Sequence changes in a minibinder designed against a DUF35 domain-containing protein

The target is a DUF35 domain-containing protein from the Terrabacteria group.

Target sequence: MPLEPTLRVEDLRAWRGTMPVVSRYTVGPAGERFLRALKDEARLLGTRCGRCGVTYLPGRLFCERCFDELTEWIEVGPAGTVEAVTTLHLGPDGSRLKQPVLLALIRLDGADTVLVHRLGGIGAGDAQIGLRVKPVYAKAEQRTGSILDIVHFTPA

Starting binder sequence: GKELEKIIIYFQEIFFYFPDLELFELFLSAIVEHSKENPRLALEAAQTLANILFSEDFDEKNLNKKEKKILEKLKKRVPELMYKLEVYIENQ

A model of the two together, with the target as the first chain:
């Protein structure tokens, strides 16, 4: 469903999303639990809505479809499938990157949502939809509780 | 291309569930990459990012030094890009 663009009304007002109680840098309990499991255990946890049969990754406190509170945490992945991939040649400031970035949408096994992340260990010519991938984790002592505790996804 | 467009659209749908400042830099790179091909989508995506960055709900208190630098760059670059896109669209 297309959203009405709010730029034209000069309105940079508050969040239009359905339910972010807290951002990444103000993560709520669900975000905190997901990132802690990633940091401490290299585990990827989602939440499952028993009523709708939908599994969210990262885990969420409320189902987007029926709004039930979600209490069932399940491990997803760690393998997944590339659903979209592209090569970025420009940085955020418009300058040319020294090393182009492979950017992908990845659906982890058992999840009904996708994760956006980089691909590594593969050339652009081999990165395609349907590619099976797995996460490469930073060493435990270097993980900080960020999605970047996954360094990238690489062919499985 | 079509894959980059799909990724930009999906970023917009999931951003507030998982807003990481370094991921936001990656998203901004995607927007810049797509700007000439589909400037209207790029502007829409930049607006979504601006809405998050300038939201009262965006917590800036617990950012480390690296994250604060990223945030300040994003807050400067995103409005600049939006203005350039508006001008570009008007001149087509």
């Amino acid at each position: 469903m297309p959203l009405e663009p709010t730029l034209r009304v000069e309105d940079l007002r508050a969040w239009r999303g359905t339910m972010p109680v807290v951002s990444r840098y103000t993560v709520g309990p669900a975000g905190e639990r997901f990132l802690r499991a990633l940091k401490d255990e290299a585990r990827l946890l989602g939440t499952r809505c028993g009523r709708c049969g939908v599994t969210y990754l990262p885990g969420r406190l409320f189902c987007e479809r029926c709004f039930d509170e979600l209490t069932e945490w399940i491990e997803v992945g760690p393998a997944g499938t590339v659903e979209a991939v592209t090569t970025l040649h420009l940085g955020p400031d418009g300058s040319r990157l020294k090393q182009p970035v492979l950017l992908a949408l990845i659906r982890l096994d058992g999840a009904d949502t996708v994760l956006v992340h980089r691909l590594g260990g593969i050339g652009a010519g081999d990165a395609q939809i349907g590619l099976r991938v797995k996460p490469v984790y930073a060493k435990a002592e270097q993980r900080t509780g960020s999605i970047l505790d996954i360094v990238h996804f690489t062919p499985a | 291309g079509k894959e980059l467009e799909k990724i930009i659209i999906y970023f917009q749908e999931i951003f507030f569930y998982f807003p990481d400042l370094e991921l936001f830099e990656l998203f901004l790179s995607a927007i810049v990459e797509h700007s000439k091909e589909n400037p209207r989508l790029a502007l829409e995506a930049a607006q979504t990012l601006a809405n998050i960055l300038f939201s009262e709900d965006f917590d800036e208190k617990n950012l480390n030094k690296k994250e604060k630098k990223i945030l300040e760059k994003l807050k400067k670059r995103v409005p600049e890009l939006m203005y350039k896109l508006e001008v570009y669209i008007e001149n087509q």

All structures and binding effects described here are computed rather than measured, and may be mistaken.

The first mutant carries E3Q, L4K, F11M and F16Y, and its predicted binding is unchanged. Binder Gln3 hydrogen-bonds to the backbone of target Val85, which the glutamate only grazed. Lys4 keeps the leucine's contact with target Thr86, and Met11 replaces phenylalanine against target Leu103 and Val116, suggesting that neither site demands one particular shape. Tyr16 finds no lasting partner. The starting design remains the parent, the best design so far, on which each mutant is built.

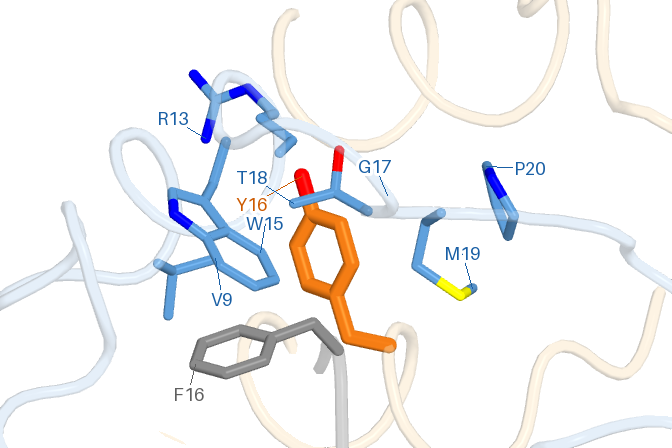
Binder change F16Y near target Trp15, Met19 and Pro20, with the old side chain gray, the new one orange and target residues blue. The close-ups each come from a single predicted structure, whose polar contacts are dashed; the text counts only contacts that most of the models share.

With K6R and E33Q, predicted binding is also unchanged. Binder Arg6 forms a salt bridge and a backbone hydrogen bond with target Glu83, both absent with lysine. Gln33 keeps the glutamate's bonds to the backbone of target His89 and Leu90 and adds one to Thr87, plausibly because an amide can donate as well as accept. These extra bonds are not enough to displace the parent.

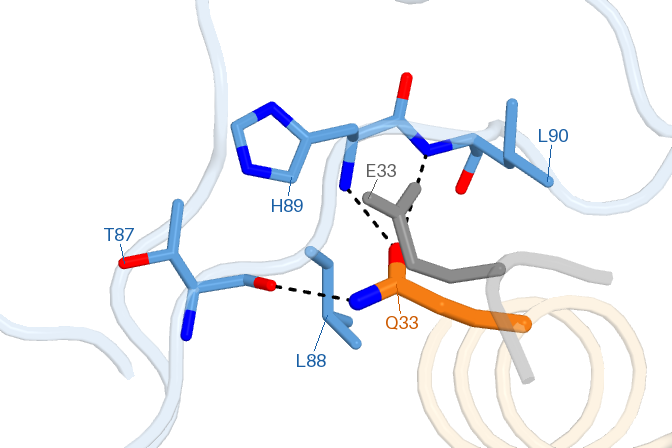
Binder change E33Q beside target Thr87, Leu88, His89 and Leu90.

E3V with A30V is predicted to bind about as well as the parent. Binder Val3 rests on target Ala84, Val85 and Thr86, and Val30 meets target Leu88 as alanine did. The binder settles differently, however, and its Ile7 loses target Val85 and Thr86, which may offset the new contacts.

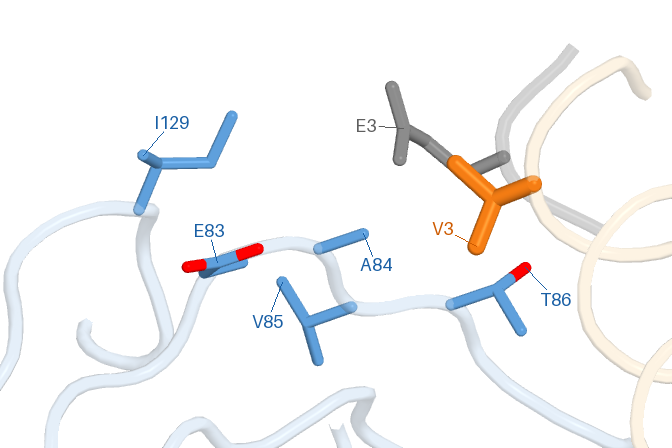
Binder change E3V with target Glu83 to Thr86 and Ile129.

The mutant combining F11P, I14L, E22S and L63Y is predicted to bind far worse. Binder Pro11 gives up the phenylalanine's contacts with target Leu103 and Val116, and Ser22 largely lets go of target Leu148. Leu14 gains contact with target Val116, while position 63 stays off the interface. Proline lacks the backbone NH that a helix needs, making it the likeliest cause, although it is not tested alone.

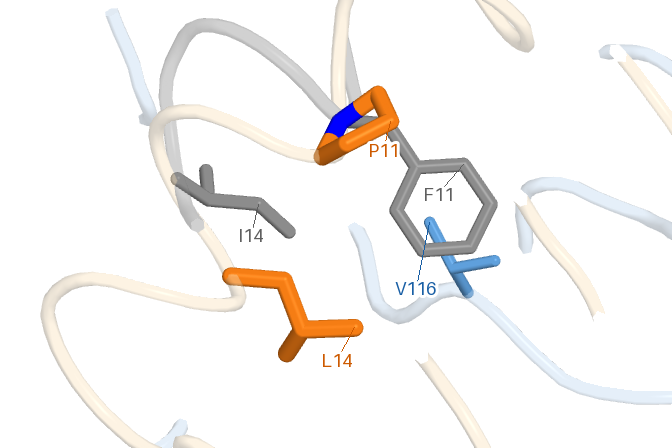
Binder changes I14L and F11P near target Val116, with the old binder laid onto the new pose.

E33H together with E86M underperforms in silico. Binder His33 lies against target Leu88 to Leu90 and keeps the backbone bond to His89, but loses the one to Leu90. Binder position 86 has no stable target contact in either form, so the cost may come from a ring that follows this backbone less well than a flexible chain.

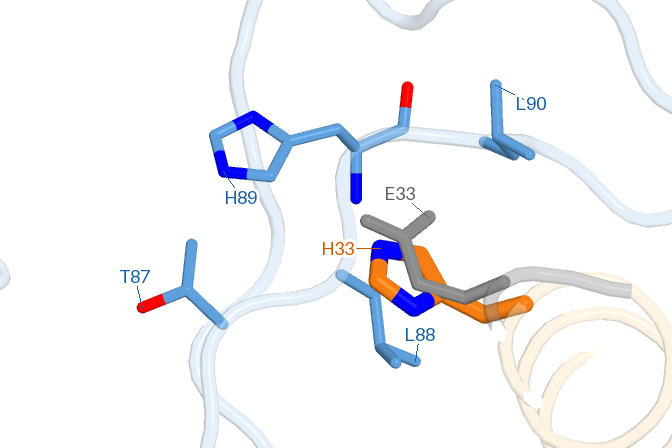
Binder change E33H beside target Thr87 to Leu90.

For K6R, E22D, E33Q and D59E together, predicted binding is unchanged. Binder Arg6 and Gln33 make the same polar contacts as before. Asp22 stays against target Leu148 and bonds to target Ser146, but binder Asp20 loses its own bond to that serine, so one partner simply replaces another. Position 59 remains peripheral.

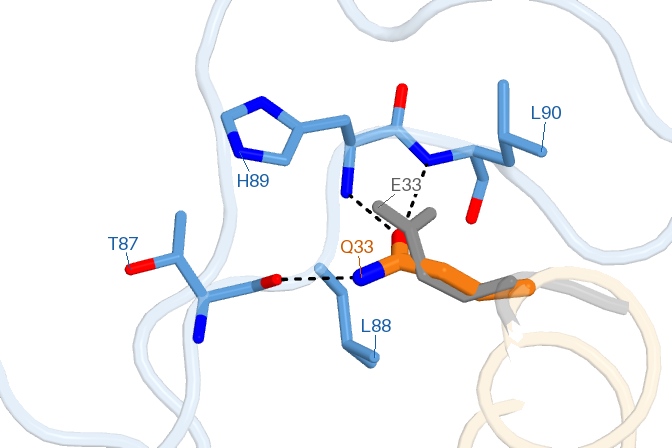
Binder change E33Q with the target segment from Thr87 to Leu90.

The combination of E3Q, K6R, Y17M and E33Q outperforms the parent in silico. Binder Gln3 bonds to the backbone of target Val85, Arg6 pairs with target Glu83, and Gln33 bonds to the backbone of target Thr87, His89 and Leu90. Met17 gives up the tyrosine's hydrogen bond to target Glu64, keeps contact with Arg60 and adds Pro58, whose nonpolar ring suits a flexible hydrophobic neighbor. Only Y17M is new, but the other three have not appeared together before, so the gain cannot be assigned to it. All four changes are carried forward in the new parent.

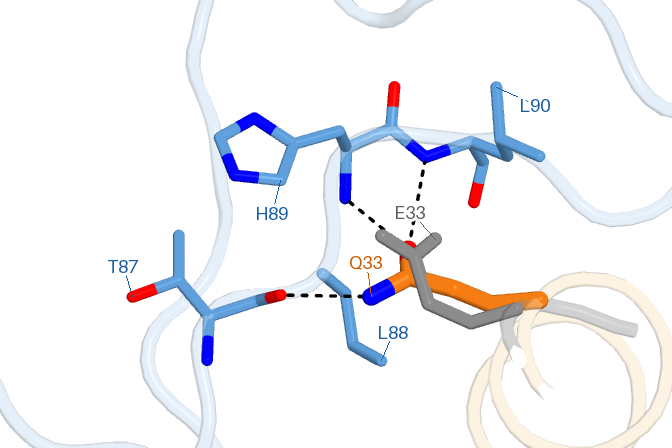
Binder change E33Q and target residues Thr87, Leu88, His89 and Leu90.

Q33R with R77H is expected to reduce affinity sharply. Binder Arg33 bonds to target Thr86 and the Thr87 backbone but abandons His89 and Leu90, perhaps because it is too long and can only donate hydrogen bonds. His77 still touches target Asp93 but lacks the arginine's bond to the Pro92 backbone. Both changes loosen the hold on the same target loop.

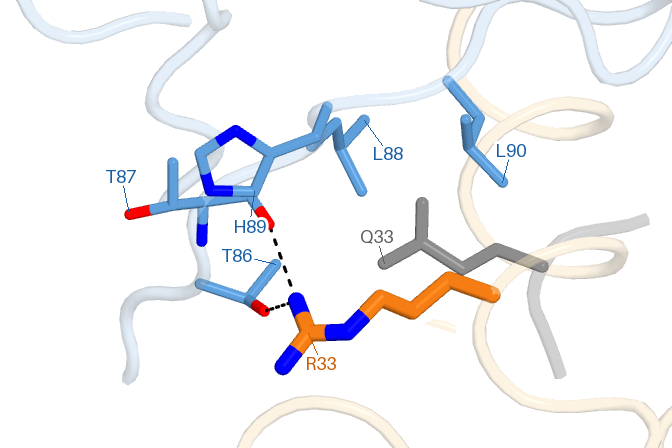
Binder change Q33R alongside target Thr86 to Leu90.

The pair Q3L and S29H is computed to be strongly unfavorable. Binder Leu3 loses the glutamine's bond to target Val85 and its contact with Ile129, and only brushes Ala84. His29 remains against target Gly91 and Pro92 but lacks the serine's bond to the Leu90 backbone. Since valine was tolerated at position 3 in the starting design, crowding of the target loop by histidine is a plausible contributor.

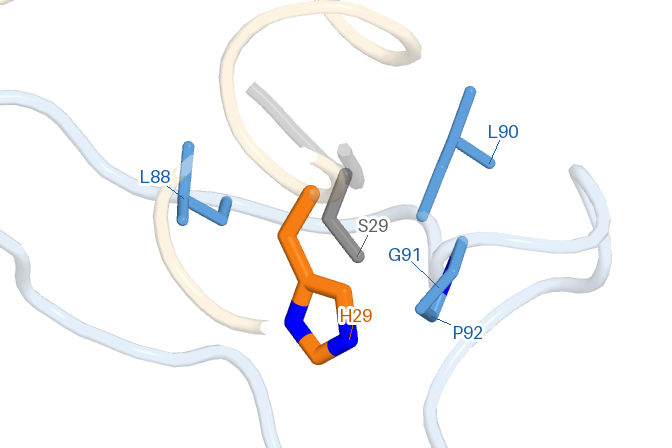
Binder change S29H near target Leu88, Leu90, Gly91 and Pro92.

F18M and E56D leave predicted binding unchanged. Binder Met18 retains the phenylalanine's contacts with target Pro58, Leu115 and Ile147, losing only Phe34, so this hydrophobic patch appears to accept a nonaromatic side chain. Position 56 is away from the interface. The parent is kept.

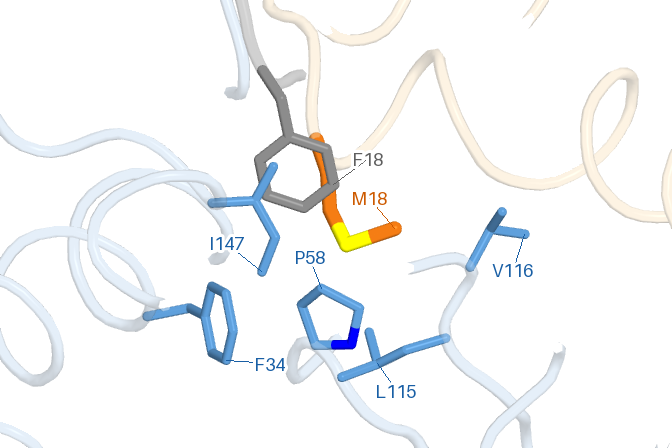
Binder change F18M among target Phe34, Pro58, Leu115, Val116 and Ile147.

Predicted binding is greatly reduced by L26M, S29D, R77E and E86A together. Binder Met26 keeps target Arg118 but loses Leu88 and Leu103. Asp29 forfeits the serine's backbone bond and drifts from the target loop, and Glu77 touches target Pro92 but no longer Asp93. Ala86 picks up target Val9. Two new carboxylates near a loop that already carries an aspartate may be repelled, though the lost hydrophobic contacts could matter as much.

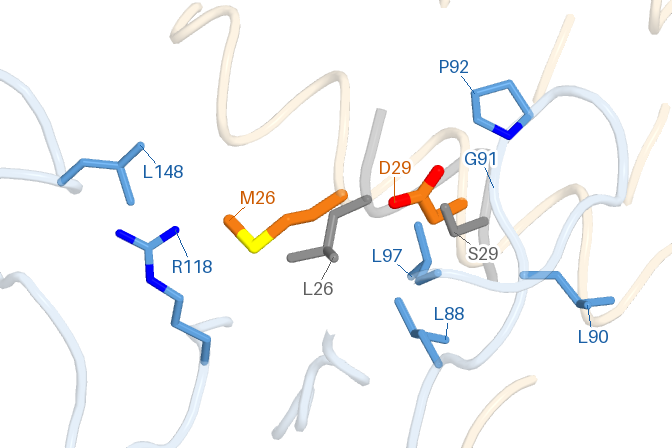
Binder changes L26M and S29D with target Leu88, Leu90 to Pro92 and Arg118.

A mutant bearing R6W, Y10W, Q12W and E13D is predicted to bind much worse. Binder Trp6 spreads over target Ala84 to Thr86 and Leu103 to Leu105, but gives up the salt bridge to Glu83. Trp10 keeps target Leu105 and Val114 without the tyrosine's backbone bond to Val114. Trp12 reaches target Trp15, and Asp13 has no partner. Binder Gln3 meanwhile loses target Val85 and Ile129, suggesting that the bulky rings push the first helix out of place.

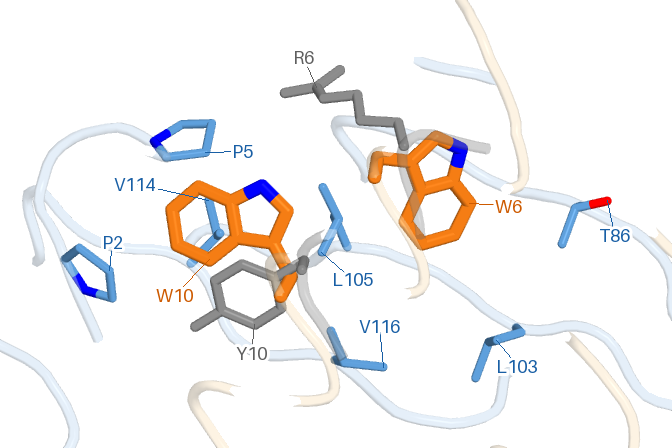
Binder changes Y10W and R6W near target Thr86, Leu103, Leu105 and Val114.

N51D with E86I has no appreciable effect on predicted binding. Binder Asp51 comes only fleetingly near target Tyr25, where asparagine had no stable contact, and position 86 stays clear of the target. Binder Arg77 loses its bond to target Pro92 without evident cost, hinting that this bond is dispensable.

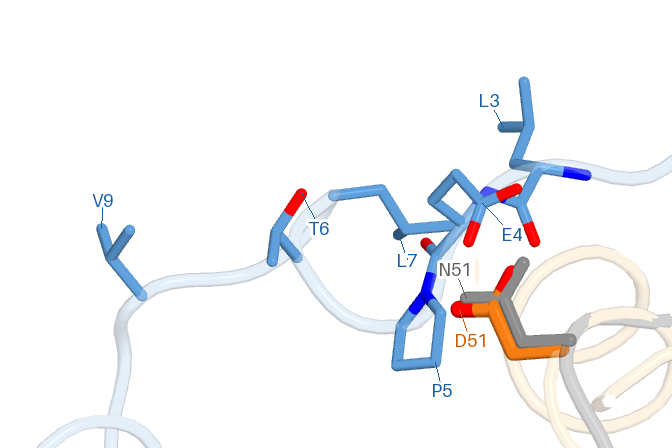
Binder change N51D near target Leu3 to Leu7 and Val9.

With Y10V and R77L, predicted binding is improved. Binder Val10 keeps target Leu105 but gives up Val114, including the tyrosine's backbone bond, while binder Ile14 gains target Leu115. Leu77 lies against target Pro92 and Asp93, replacing the arginine's hydrogen bond with nonpolar contact. A smaller residue at position 10 may let the helix seat better, and leucine may suit the proline ring, but the two effects are not separated. This mutant becomes the parent.

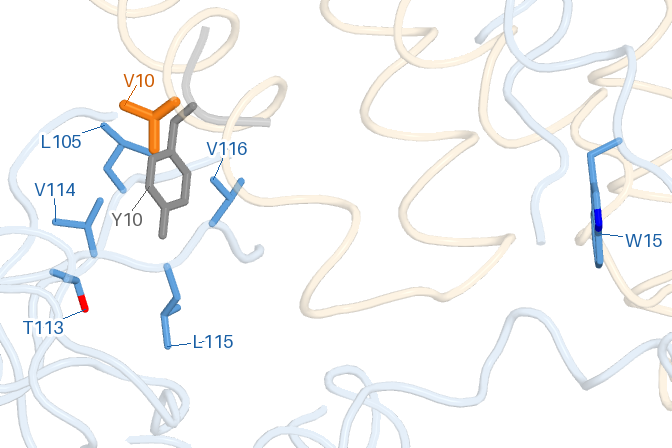
Binder change Y10V near target Leu105 and Thr113 to Val116.

F16K and I31L together are expected to reduce affinity. Binder position 16 only skims the target before and after, and position 31 makes no stable contact. Nearby, binder Phe18, Pro19 and Asp20 lose target Ile147, Val27 and Leu148, respectively, though other contacts form. The effect may be indirect, as the changed residues' own contacts do not explain it.

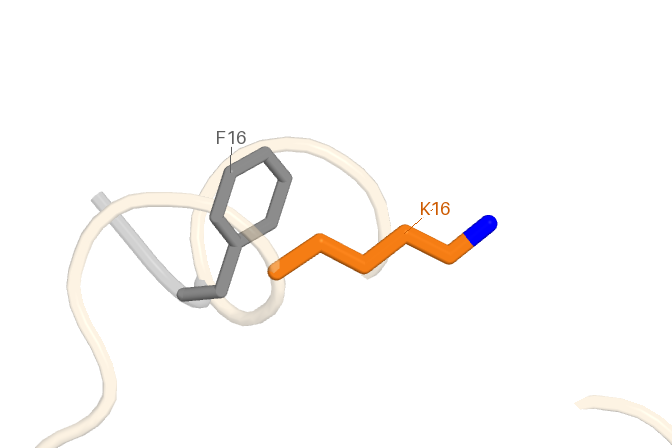
Binder change F16K, with no target residue close enough to be drawn.

The mutant with F11H and L23Y is predicted to bind much like the parent. Binder His11 meets target Val116 as phenylalanine did. Tyr23 reaches further than leucine, touching target Val116 and Ile147 and bonding to the Val116 backbone. Binder Ser29 loses its bond to target Leu90, which may cancel that gain, and neither change is kept.

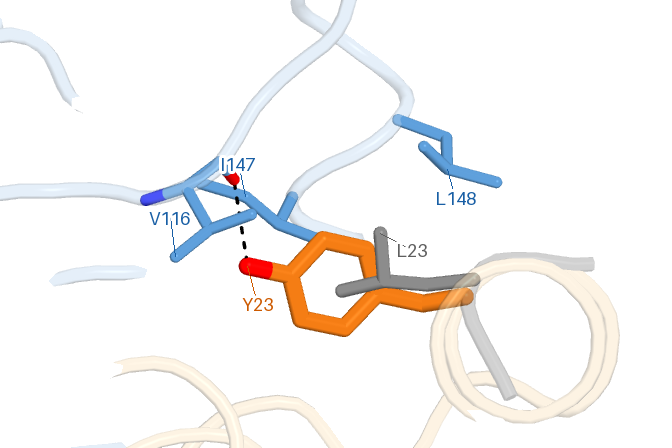
Binder change L23Y with target Val116, Ile147 and Leu148.

F58Y with E90A is computed to be neutral. Binder position 58 trades a glancing contact with target Val21 for one with Tyr25, and position 90 remains off the interface, so the added hydroxyl and the removed charge appear to have little to act on.

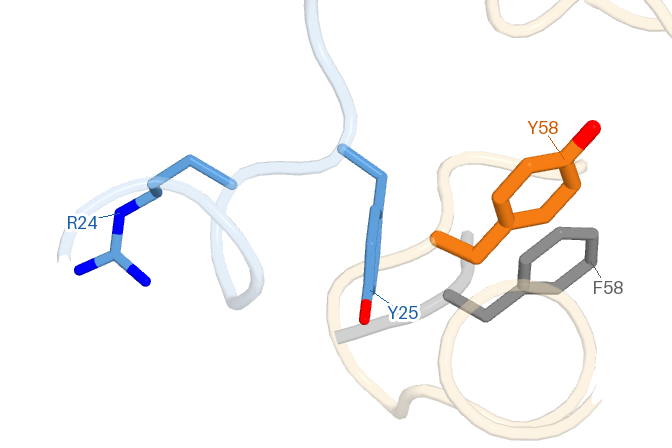
Binder change F58Y near target Arg24 and Tyr25.

The best design overall carries E3Q, K6R, Y10V, Y17M, E33Q and R77L. It is predicted to bind better than the starting design, and its interface is modelled with confidence.

Final binder sequence: GKQLERIIIVFQEIFFMFPDLELFELFLSAIVQHSKENPRLALEAAQTLANILFSEDFDEKNLNKKEKKILEKLKKLVPELMYKLEVYIENQ

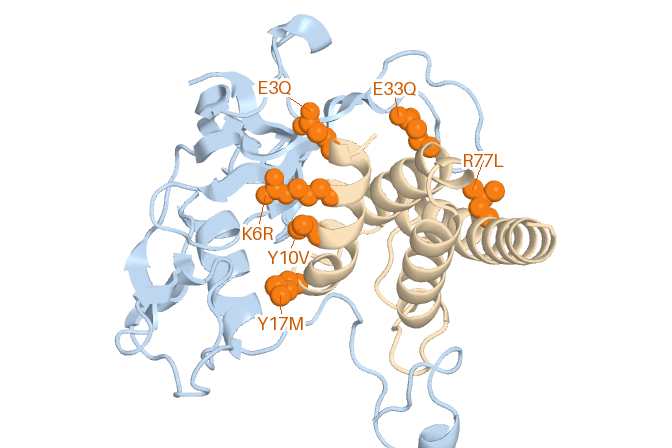
The whole final complex, with the target pale blue, the binder pale orange and side chains that differ from the start as orange spheres.

The predictions favor a binder whose first helix lays moderate-sized hydrophobic side chains on the target's strands. Binder Ile7 covers target Ala84 to Thr86, Leu103 and Leu105, with Val10, Phe11 and Ile14 against Leu105, Val116 and Leu115, respectively. Binder Met17 and Phe18 extend this surface around target Pro58, and methionine also serves at position 18. At the edge, binder Gln3 bonds to the target Val85 backbone and Arg6 pairs with target Glu83, although neither is shown to help alone.

The target loop from His89 to Asp93 appears more selective. It favors a small polar residue such as serine at binder position 29, glutamine or glutamate at 33 to bond to its backbone, and leucine at 77 against its Pro92, with binder Leu26 nearby on target Arg118. The predictions argue against proline or several tryptophans in the first helix, histidine or aspartate at binder position 29, histidine or arginine at 33, and histidine or glutamate at 77, bearing in mind that each was tried alongside other changes. Extra hydrogen bonds do not by themselves ensure better predicted binding.